# Fitting a minibinder to a SnoaL-like protein

This site on a SnoaL-like domain-containing protein from Actinomycetota poses a problem of mixed chemistry. Its helices carry greasy side chains next to charged ones, and nearby strands and loops offer polar backbone. A binder has to cover the nonpolar surface while compensating any polar group it takes out of water.

The target sequence: MPAYPREELERMVRLWLDENARCERLGDWKPLARLYTEDATYGWNTGPGEDFMTVGREEIRDIALGVEMRGLEGWSYPYQRVLIDEEQGEVIGLWKQVADAKRPDGTPYQVAGIGGSWFRYGGDLMWSWQRDFFDFGNAAHLFLEMIKADVLSPGMKKRMEVAASGEPQPGHYRRGTAPVELW

The starting 70-residue minibinder: MSKEERKYLLSVFKSTLKEELGDEMTDEKIKIAAIFLVGMADKYGADYAYDEQSKFIDKVLNGTLREFFQ

Predicted structure:
Amino acid sequence: MPAYPREELERMVRLWLDENARCERLGDWKPLARLYTEDATYGWNTGPGEDFMTVGREEIRDIALGVEMRGLEGWSYPYQRVLIDEEQGEVIGLWKQVADAKRPDGTPYQVAGIGGSWFRYGGDLMWSWQRDFFDFGNAAHLFLEMIKADVLSPGMKKRMEVAASGEPQPGHYRRGTAPVELW
Amino acid sequence: MSKEERKYLLSVFKSTLKEELGDEMTDEKIKIAAIFLVGMADKYGADYAYDEQSKFIDKVLNGTLREFFQ
Repeated sequence: MPAYPREELERMVRLWLDENARCERLGDWKPLARLYTEDATYGWNTGPGEDFMTVGREEIRDIALGVEMRGLEGWSYPYQRVLIDEEQGEVIGLWKQVADAKRPDGTPYQVAGIGGSWFRYGGDLMWSWQRDFFDFGNAAHLFLEMIKADVLSPGMKKRMEVAASGEPQPGHYRRGTAPVELW
Repeated sequence: MSKEERKYLLSVFKSTLKEELGDEMTDEKIKIAAIFLVGMADKYGADYAYDEQSKFIDKVLNGTLREFFQ
């Protein structure tokens, strides 16, 4: 028996998409944090040696939706498809990653391929669990191209300098050492 | 990665980009790209970052050649 009606999951998806679009227009994703349960977890893999994880709404707001989004103001993530598994109470949203800069021919700088988010619904129009996935190689190529074209934001340049410093970053763990298992 | 390894990789990435793309990129753009490649090496391993650097260099040089012959 499904834990939640499909109609409730559909409402959650509509709410999420509307709030996501609003945060994209604001250039500030932290308001999305209210759509996570207090004990939700949200993470992604950043390569063979590193996991990213945030535990609880406050870390999600300040780290995943805060620090990790700095320099990406003006980017958008248009959802291409949303798949609902009402039996498991899960949702997969597939999105593009589109920068706010354009090539000389007028097309946007955009990560090749599709990324996505996998959610578990926690009731009360909130997610209890999220894991993102995307092609880091395609993202890396886009960032290198944008550096060459001098269209990478000043905030992202500063963020890259901090990351290159080797100082510990919130939410970043050696693979397998995060406080909550990524997969 | 240690601070010493990061400094070494930064130097190597900058040197290679300058040698191969010095006519296509300013020194400031080369520095920023090298910093990004160090970040990739930290996440994916140095071999991965070297491969991505090579792909980037090839894409730039091949694009320039195609534009010349069009």

Every structure and binding outcome here is computed, and none comes from a measurement. Each trial mutates the binder and is compared with the template, meaning the best design so far.

Trial 1. Does Lys43Thr with Tyr44Thr impair binding? Result: No, predicted binding is about the same, and the template stays. On binder helix 2, Lys43 gives up a salt bridge to target Glu50, and Tyr44 loses its packing against target Thr46, Gly47 and Phe136. The binder shifts, and both threonines form backbone hydrogen bonds with target Gly49, which may compensate.

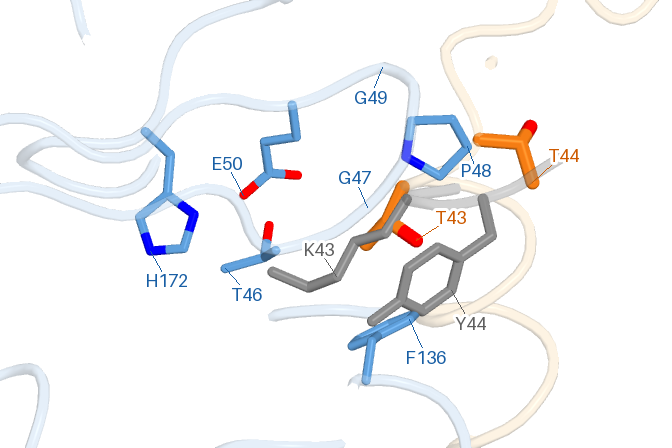
Lys43Thr and Tyr44Thr near target Pro48, Gly49, Glu50 and Phe136, with old side chains gray, new ones orange and target residues blue. Each close-up shows one of several predicted models, with close polar atoms joined by dashes; the description keeps to bonds found in a majority of the models.

Trial 2. How does the Ala33Leu variant bind compared with the template? Result: It is predicted to bind more weakly and is dropped. Ala33, on binder helix 2, only grazes target Leu144 and Ile147. With leucine, the binder cannot be placed reliably, perhaps because there is too little room.

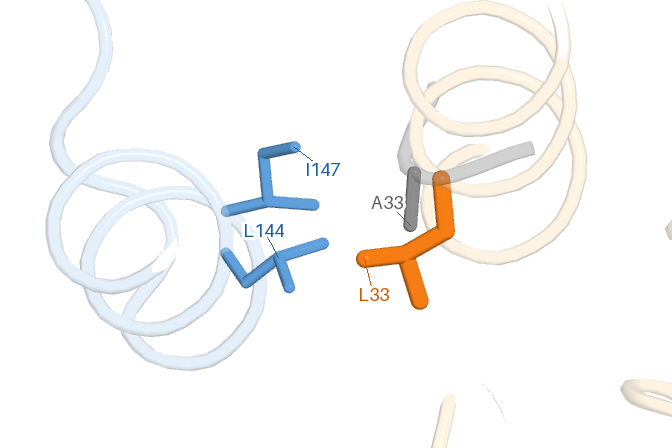
Ala33Leu beside target Leu144 and Ile147.

Trial 3. How does Met25Ser with Phe36Ala look for binding? Result: Very poor; predicted binding deteriorates sharply. In the template, which stays, the loop residue Met25 rests on target Lys148, while Phe36 on helix 2 nestles among target Ala140, Phe143, Leu144, Ile147 and Met160. No dependable complex emerges for the variant. Removing the ring plausibly empties that hydrophobic patch, though neither mutation is tested alone.

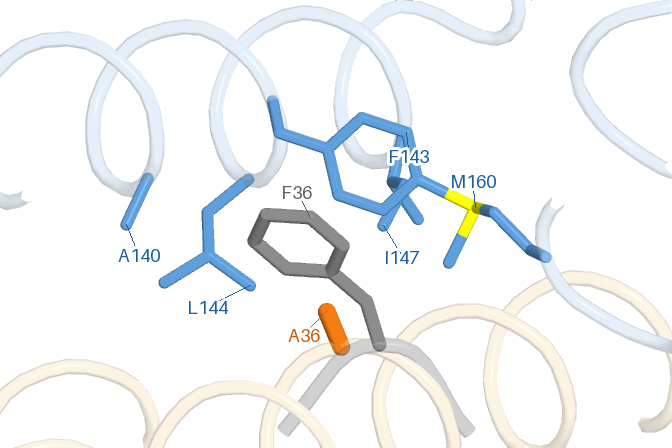
Phe36Ala among target Ala140, Phe143, Leu144, Ile147 and Met160.

Trial 4. Is Glu52Leu a gain or a loss for binding? Result: A large predicted gain, and it becomes the template. Glu52, on binder helix 3, hydrogen-bonds to target His141. Leucine gives up that bond but lies against target Ala140, His141 and Leu144. It probably suits this largely nonpolar surface because it avoids the cost of pulling water off a carboxylate.

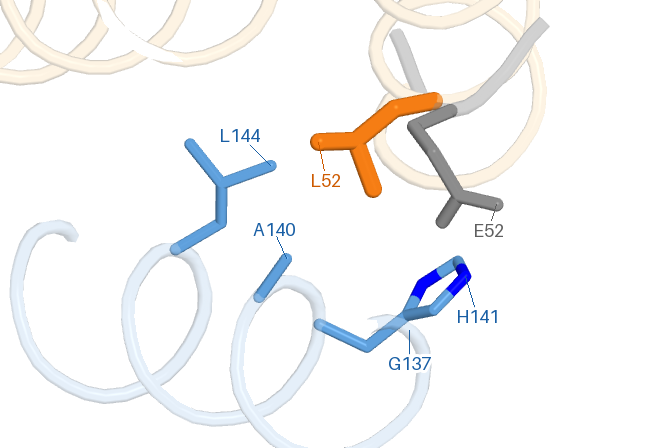
Glu52Leu facing target Ala140, His141 and Leu144.

Trial 5. Does Lys29Tyr strengthen or weaken the complex? Result: It greatly weakens the modelled complex and is dropped. Lys29, on binder helix 2, hydrogen-bonds to the backbone of target Lys148 and lies against target Asp150. A flexible, positive side chain seems suited to that spot, although the variant's placement is too uncertain to show what tyrosine does.

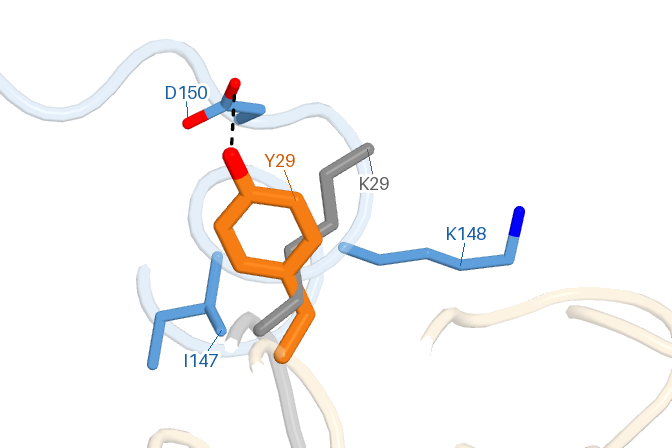
Lys29Tyr near target Ile147, Lys148 and Asp150.

Trial 6. Is Lys29Trp with Tyr44Asn likely to harm binding? Result: Yes, the predicted harm is large, so the template stands. Binder Trp29 touches target Ile147 but lacks lysine's backbone hydrogen bond. Binder Asn44 bonds to the backbone of target Thr46 and Gly49 but leaves target Phe136. Trial 5 makes position 29 a suspect, though either mutation could contribute.

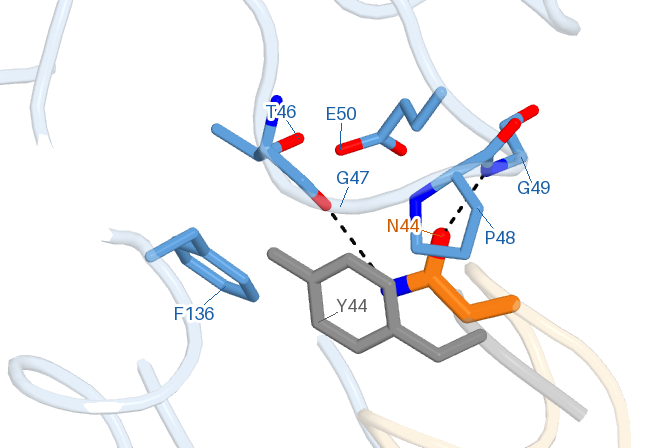
Tyr44Asn beside target Thr46, Pro48, Gly49 and Phe136.

Trial 7. Does Ala33Met with Leu52Val impair binding? Result: Yes, predicted binding is severely impaired, and neither is kept. Binder Met33 reaches target Leu144, Ile147 and Lys148, while binder Phe36 loses target Ile147. The shorter Val52 only brushes target Leu144. Crowding at one position and underfilling at the other could both be responsible.

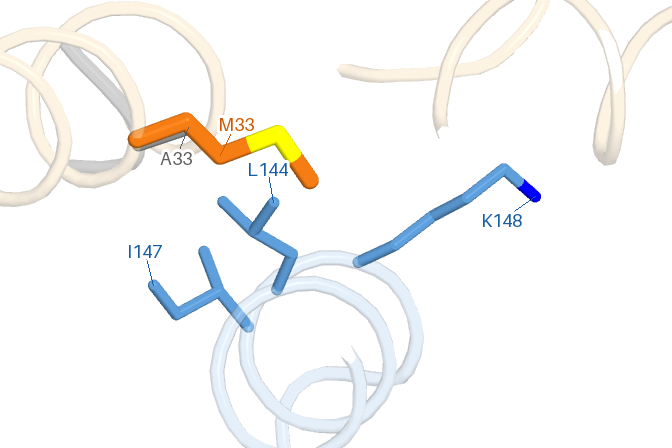
Ala33Met beside target Leu144, Ile147 and Lys148.

Trial 8. How does the Arg6Lys variant bind compared with the template? Result: It is predicted to bind far more weakly and is set aside. Arg6, on binder helix 1, hydrogen-bonds to the backbone of target Ala164 and rests on target Ser165. Lysine keeps the charge but hardly makes contact, suggesting that arginine's reach and hydrogen-bonding geometry matter.

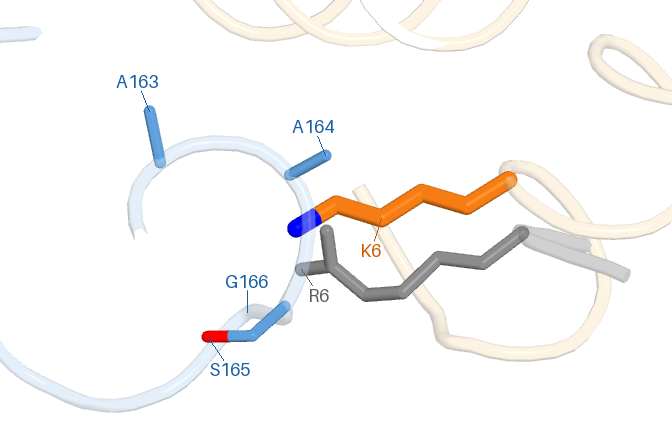
Arg6Lys near target Ala164, Ser165 and Gly166.

Trial 9. How does Arg6Glu with Ala33Leu look for binding? Result: Very poor, with a steep predicted decline that leaves the template in place. The variant has no trustworthy bound arrangement. Glutamate cannot donate arginine's hydrogen bond to target Ala164, and Ala33Leu is already unfavorable alone, so both may contribute.

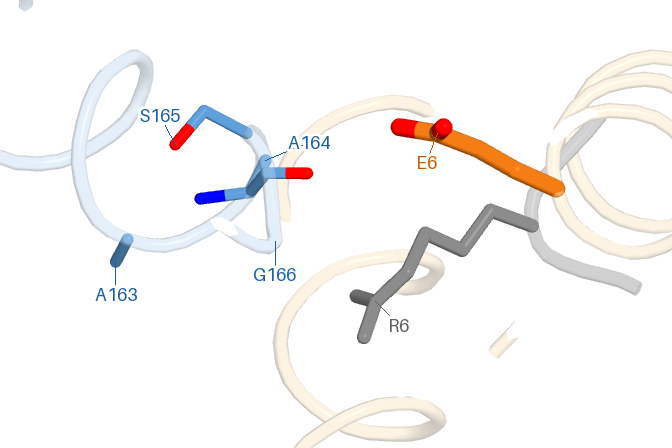
Arg6Glu near target Ala164, Ser165 and Gly166.

Trial 10. Is Arg6Leu with Phe56Lys a gain or a loss? Result: A large predicted loss, and the pair is dropped. Leucine cannot replace arginine's bond to target Ala164. On binder helix 3, lysine puts a positive charge where Phe56 meets target Leu144 and Lys148, inviting repulsion. Both explanations are inferences, since the variant cannot be docked with confidence.

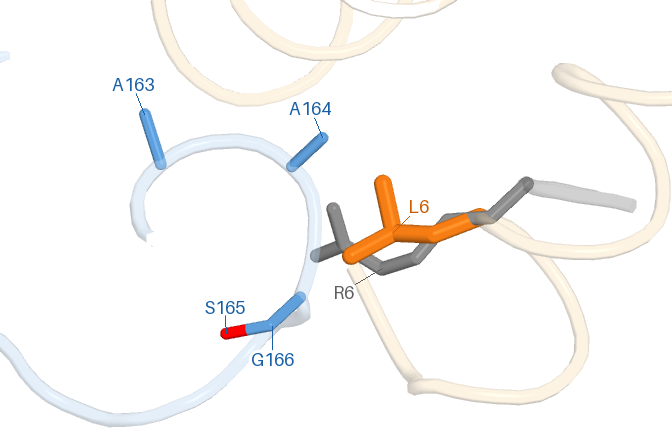
Arg6Leu near target Ala164, Ser165 and Gly166.

Trial 11. Does Arg6Phe strengthen or weaken the complex? Result: It greatly weakens the predicted complex, so arginine stays. The ring finds no lasting target contact, and binder Ile35 and Val38 lose target Glu161 and Ala164, respectively. Bulk appears to be no substitute for arginine's backbone hydrogen bond.

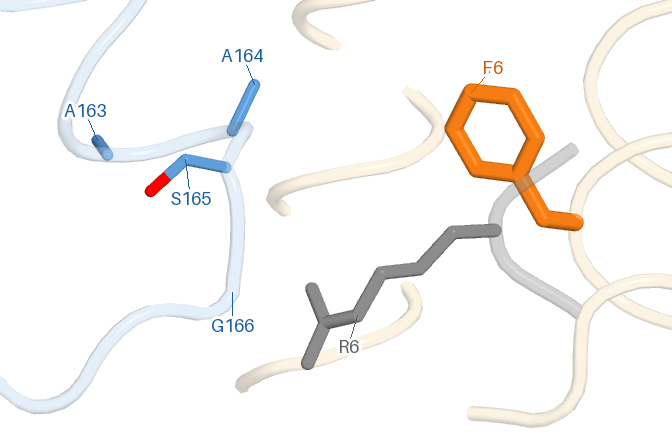
Arg6Phe near target Ala164, Ser165 and Gly166.

Trial 12. Is Lys59Gly likely to harm binding? Result: No, it is predicted to be about neutral, and the template is unchanged. Lys59, on binder helix 3, only skims target Glu145, so there seems little to lose. Glycine makes no stable contact, while elsewhere binder Leu65 gains target Glu145 and binder Lys55 loses target His141.

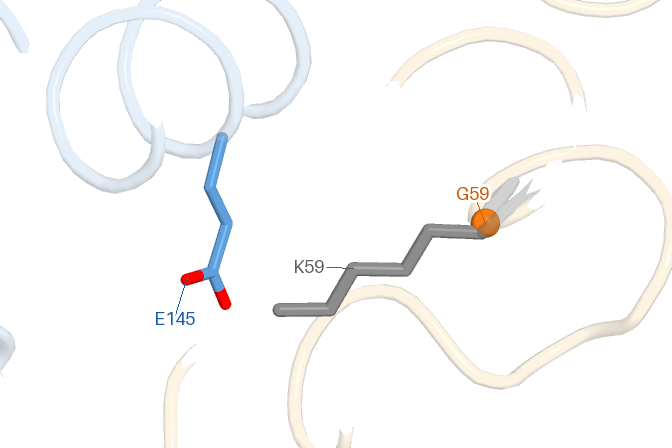
Lys59Gly near target Glu145.

Trial 13. Does Tyr44Phe with Phe69Ser impair binding? Result: No, predicted binding improves, and both enter the template. Binder Phe44 loses tyrosine's hydrogen bond but still covers target Thr46, Gly47, Pro48 and Phe136. On binder helix 4, Phe69 has no persistent partner, whereas serine touches target Leu142 and hydrogen-bonds to target Glu145. That bond may help, but the mutations are not tested separately.

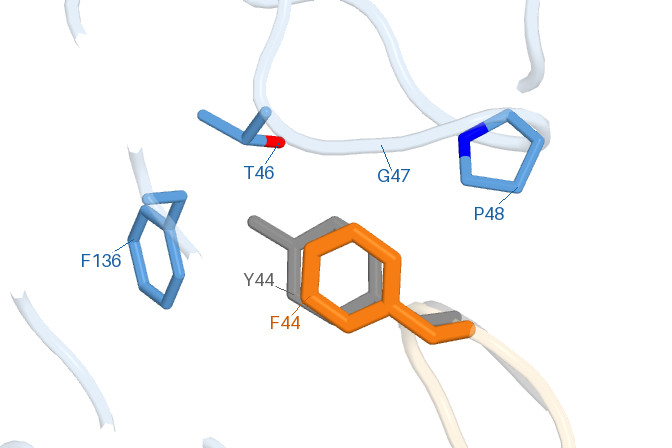
Tyr44Phe against target Thr46, Gly47, Pro48 and Phe136.

Trial 14. How does the Glu5Gln variant bind compared with the template? Result: It is expected to bind about equally and is not adopted. Neither side chain at this position on binder helix 1 engages the target steadily, which probably explains why removing the charge matters little.

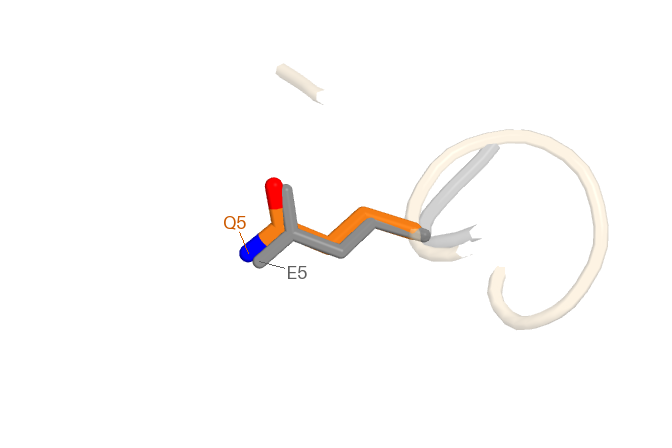
Glu5Gln, with no target residue close enough to draw.

Trial 15. How does Phe44Tyr with Arg66Asp look for binding? Result: Poor; predicted binding declines, and the template holds. Binder Tyr44 retains most of the ring's contacts but loses target Thr46. On binder helix 4, Arg66 lightly touches target Arg103 and Glu145, and aspartate has no regular partner. These small changes do not clearly explain the decline.

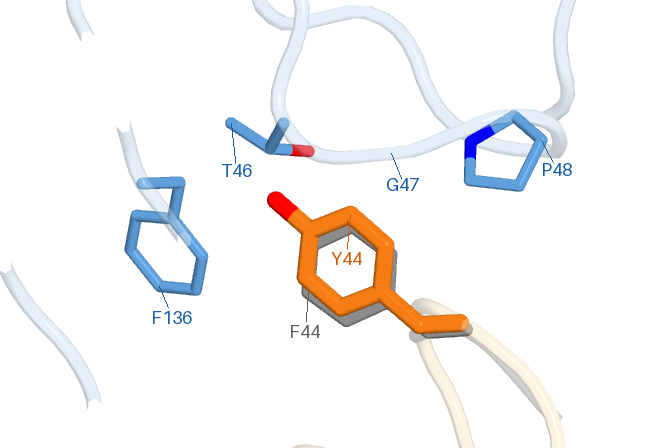
Phe44Tyr beside target Thr46, Gly47, Pro48 and Phe136.

Trial 16. Is Phe44His with Ser69Leu a gain or a loss? Result: Seemingly neither; the prediction is a wash, and the pair is not kept. Binder His44 leaves target Phe136 but hydrogen-bonds to the backbone of target Thr46 and Gly49. Binder Leu69 forfeits serine's bond to target Glu145. The gains and losses may cancel.

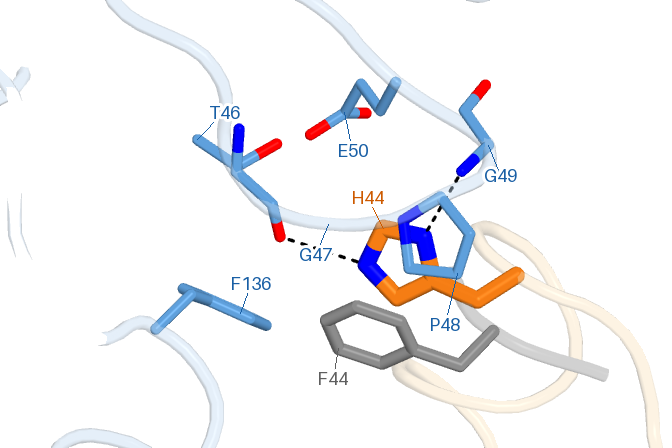
Phe44His beside target Thr46, Pro48, Gly49 and Phe136.

Trial 17. Does Lys59Ala strengthen or weaken the complex? Result: It strengthens the predicted complex and is carried forward. In this template, Lys59 hydrogen-bonds to target His141. Alanine makes no lasting contact, but binder Phe68 now meets that histidine and forms a backbone hydrogen bond with it, and binder Leu65 reaches target Lys148. A shorter side chain may let helix 4 settle closer. Glycine's neutral outcome could reflect its poorer support for a helix, or the different template in trial 12.

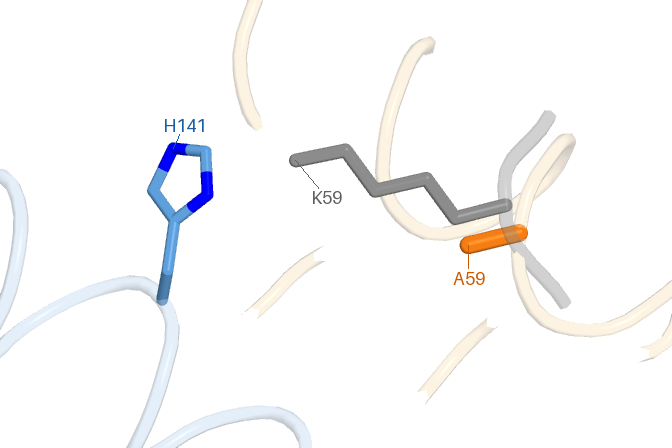
Lys59Ala near target His141.

The best design overall combines Tyr44Phe, Glu52Leu, Lys59Ala and Phe69Ser. It is predicted to bind far better than the start, with a confidently modelled interface.

Its sequence: MSKEERKYLLSVFKSTLKEELGDEMTDEKIKIAAIFLVGMADKFGADYAYDLQSKFIDAVLNGTLREFSQ

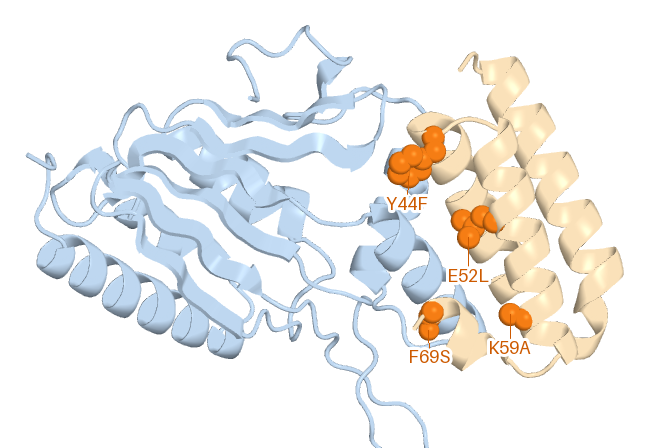
The final complex, with the target pale blue, the binder pale orange and side chains that differ from the start as orange spheres.

What does this target want from a binder? The predictions favor a hydrophobic center, with binder Phe36, Leu52 and Phe56 gathered around target Leu144, though only leucine's benefit is isolated. At the edges, they favor binder Arg6 and Lys29, long hydrogen-bond donors that reach the target's backbone. They also favor alanine at binder positions 33 and 59, and Phe44 paired with a small, polar Ser69, although position 44 accepts polar residues in some combinations. The changes to avoid are replacing Arg6 (even with lysine), putting an aromatic ring at 29, enlarging 33, and shrinking or charging the hydrophobic center.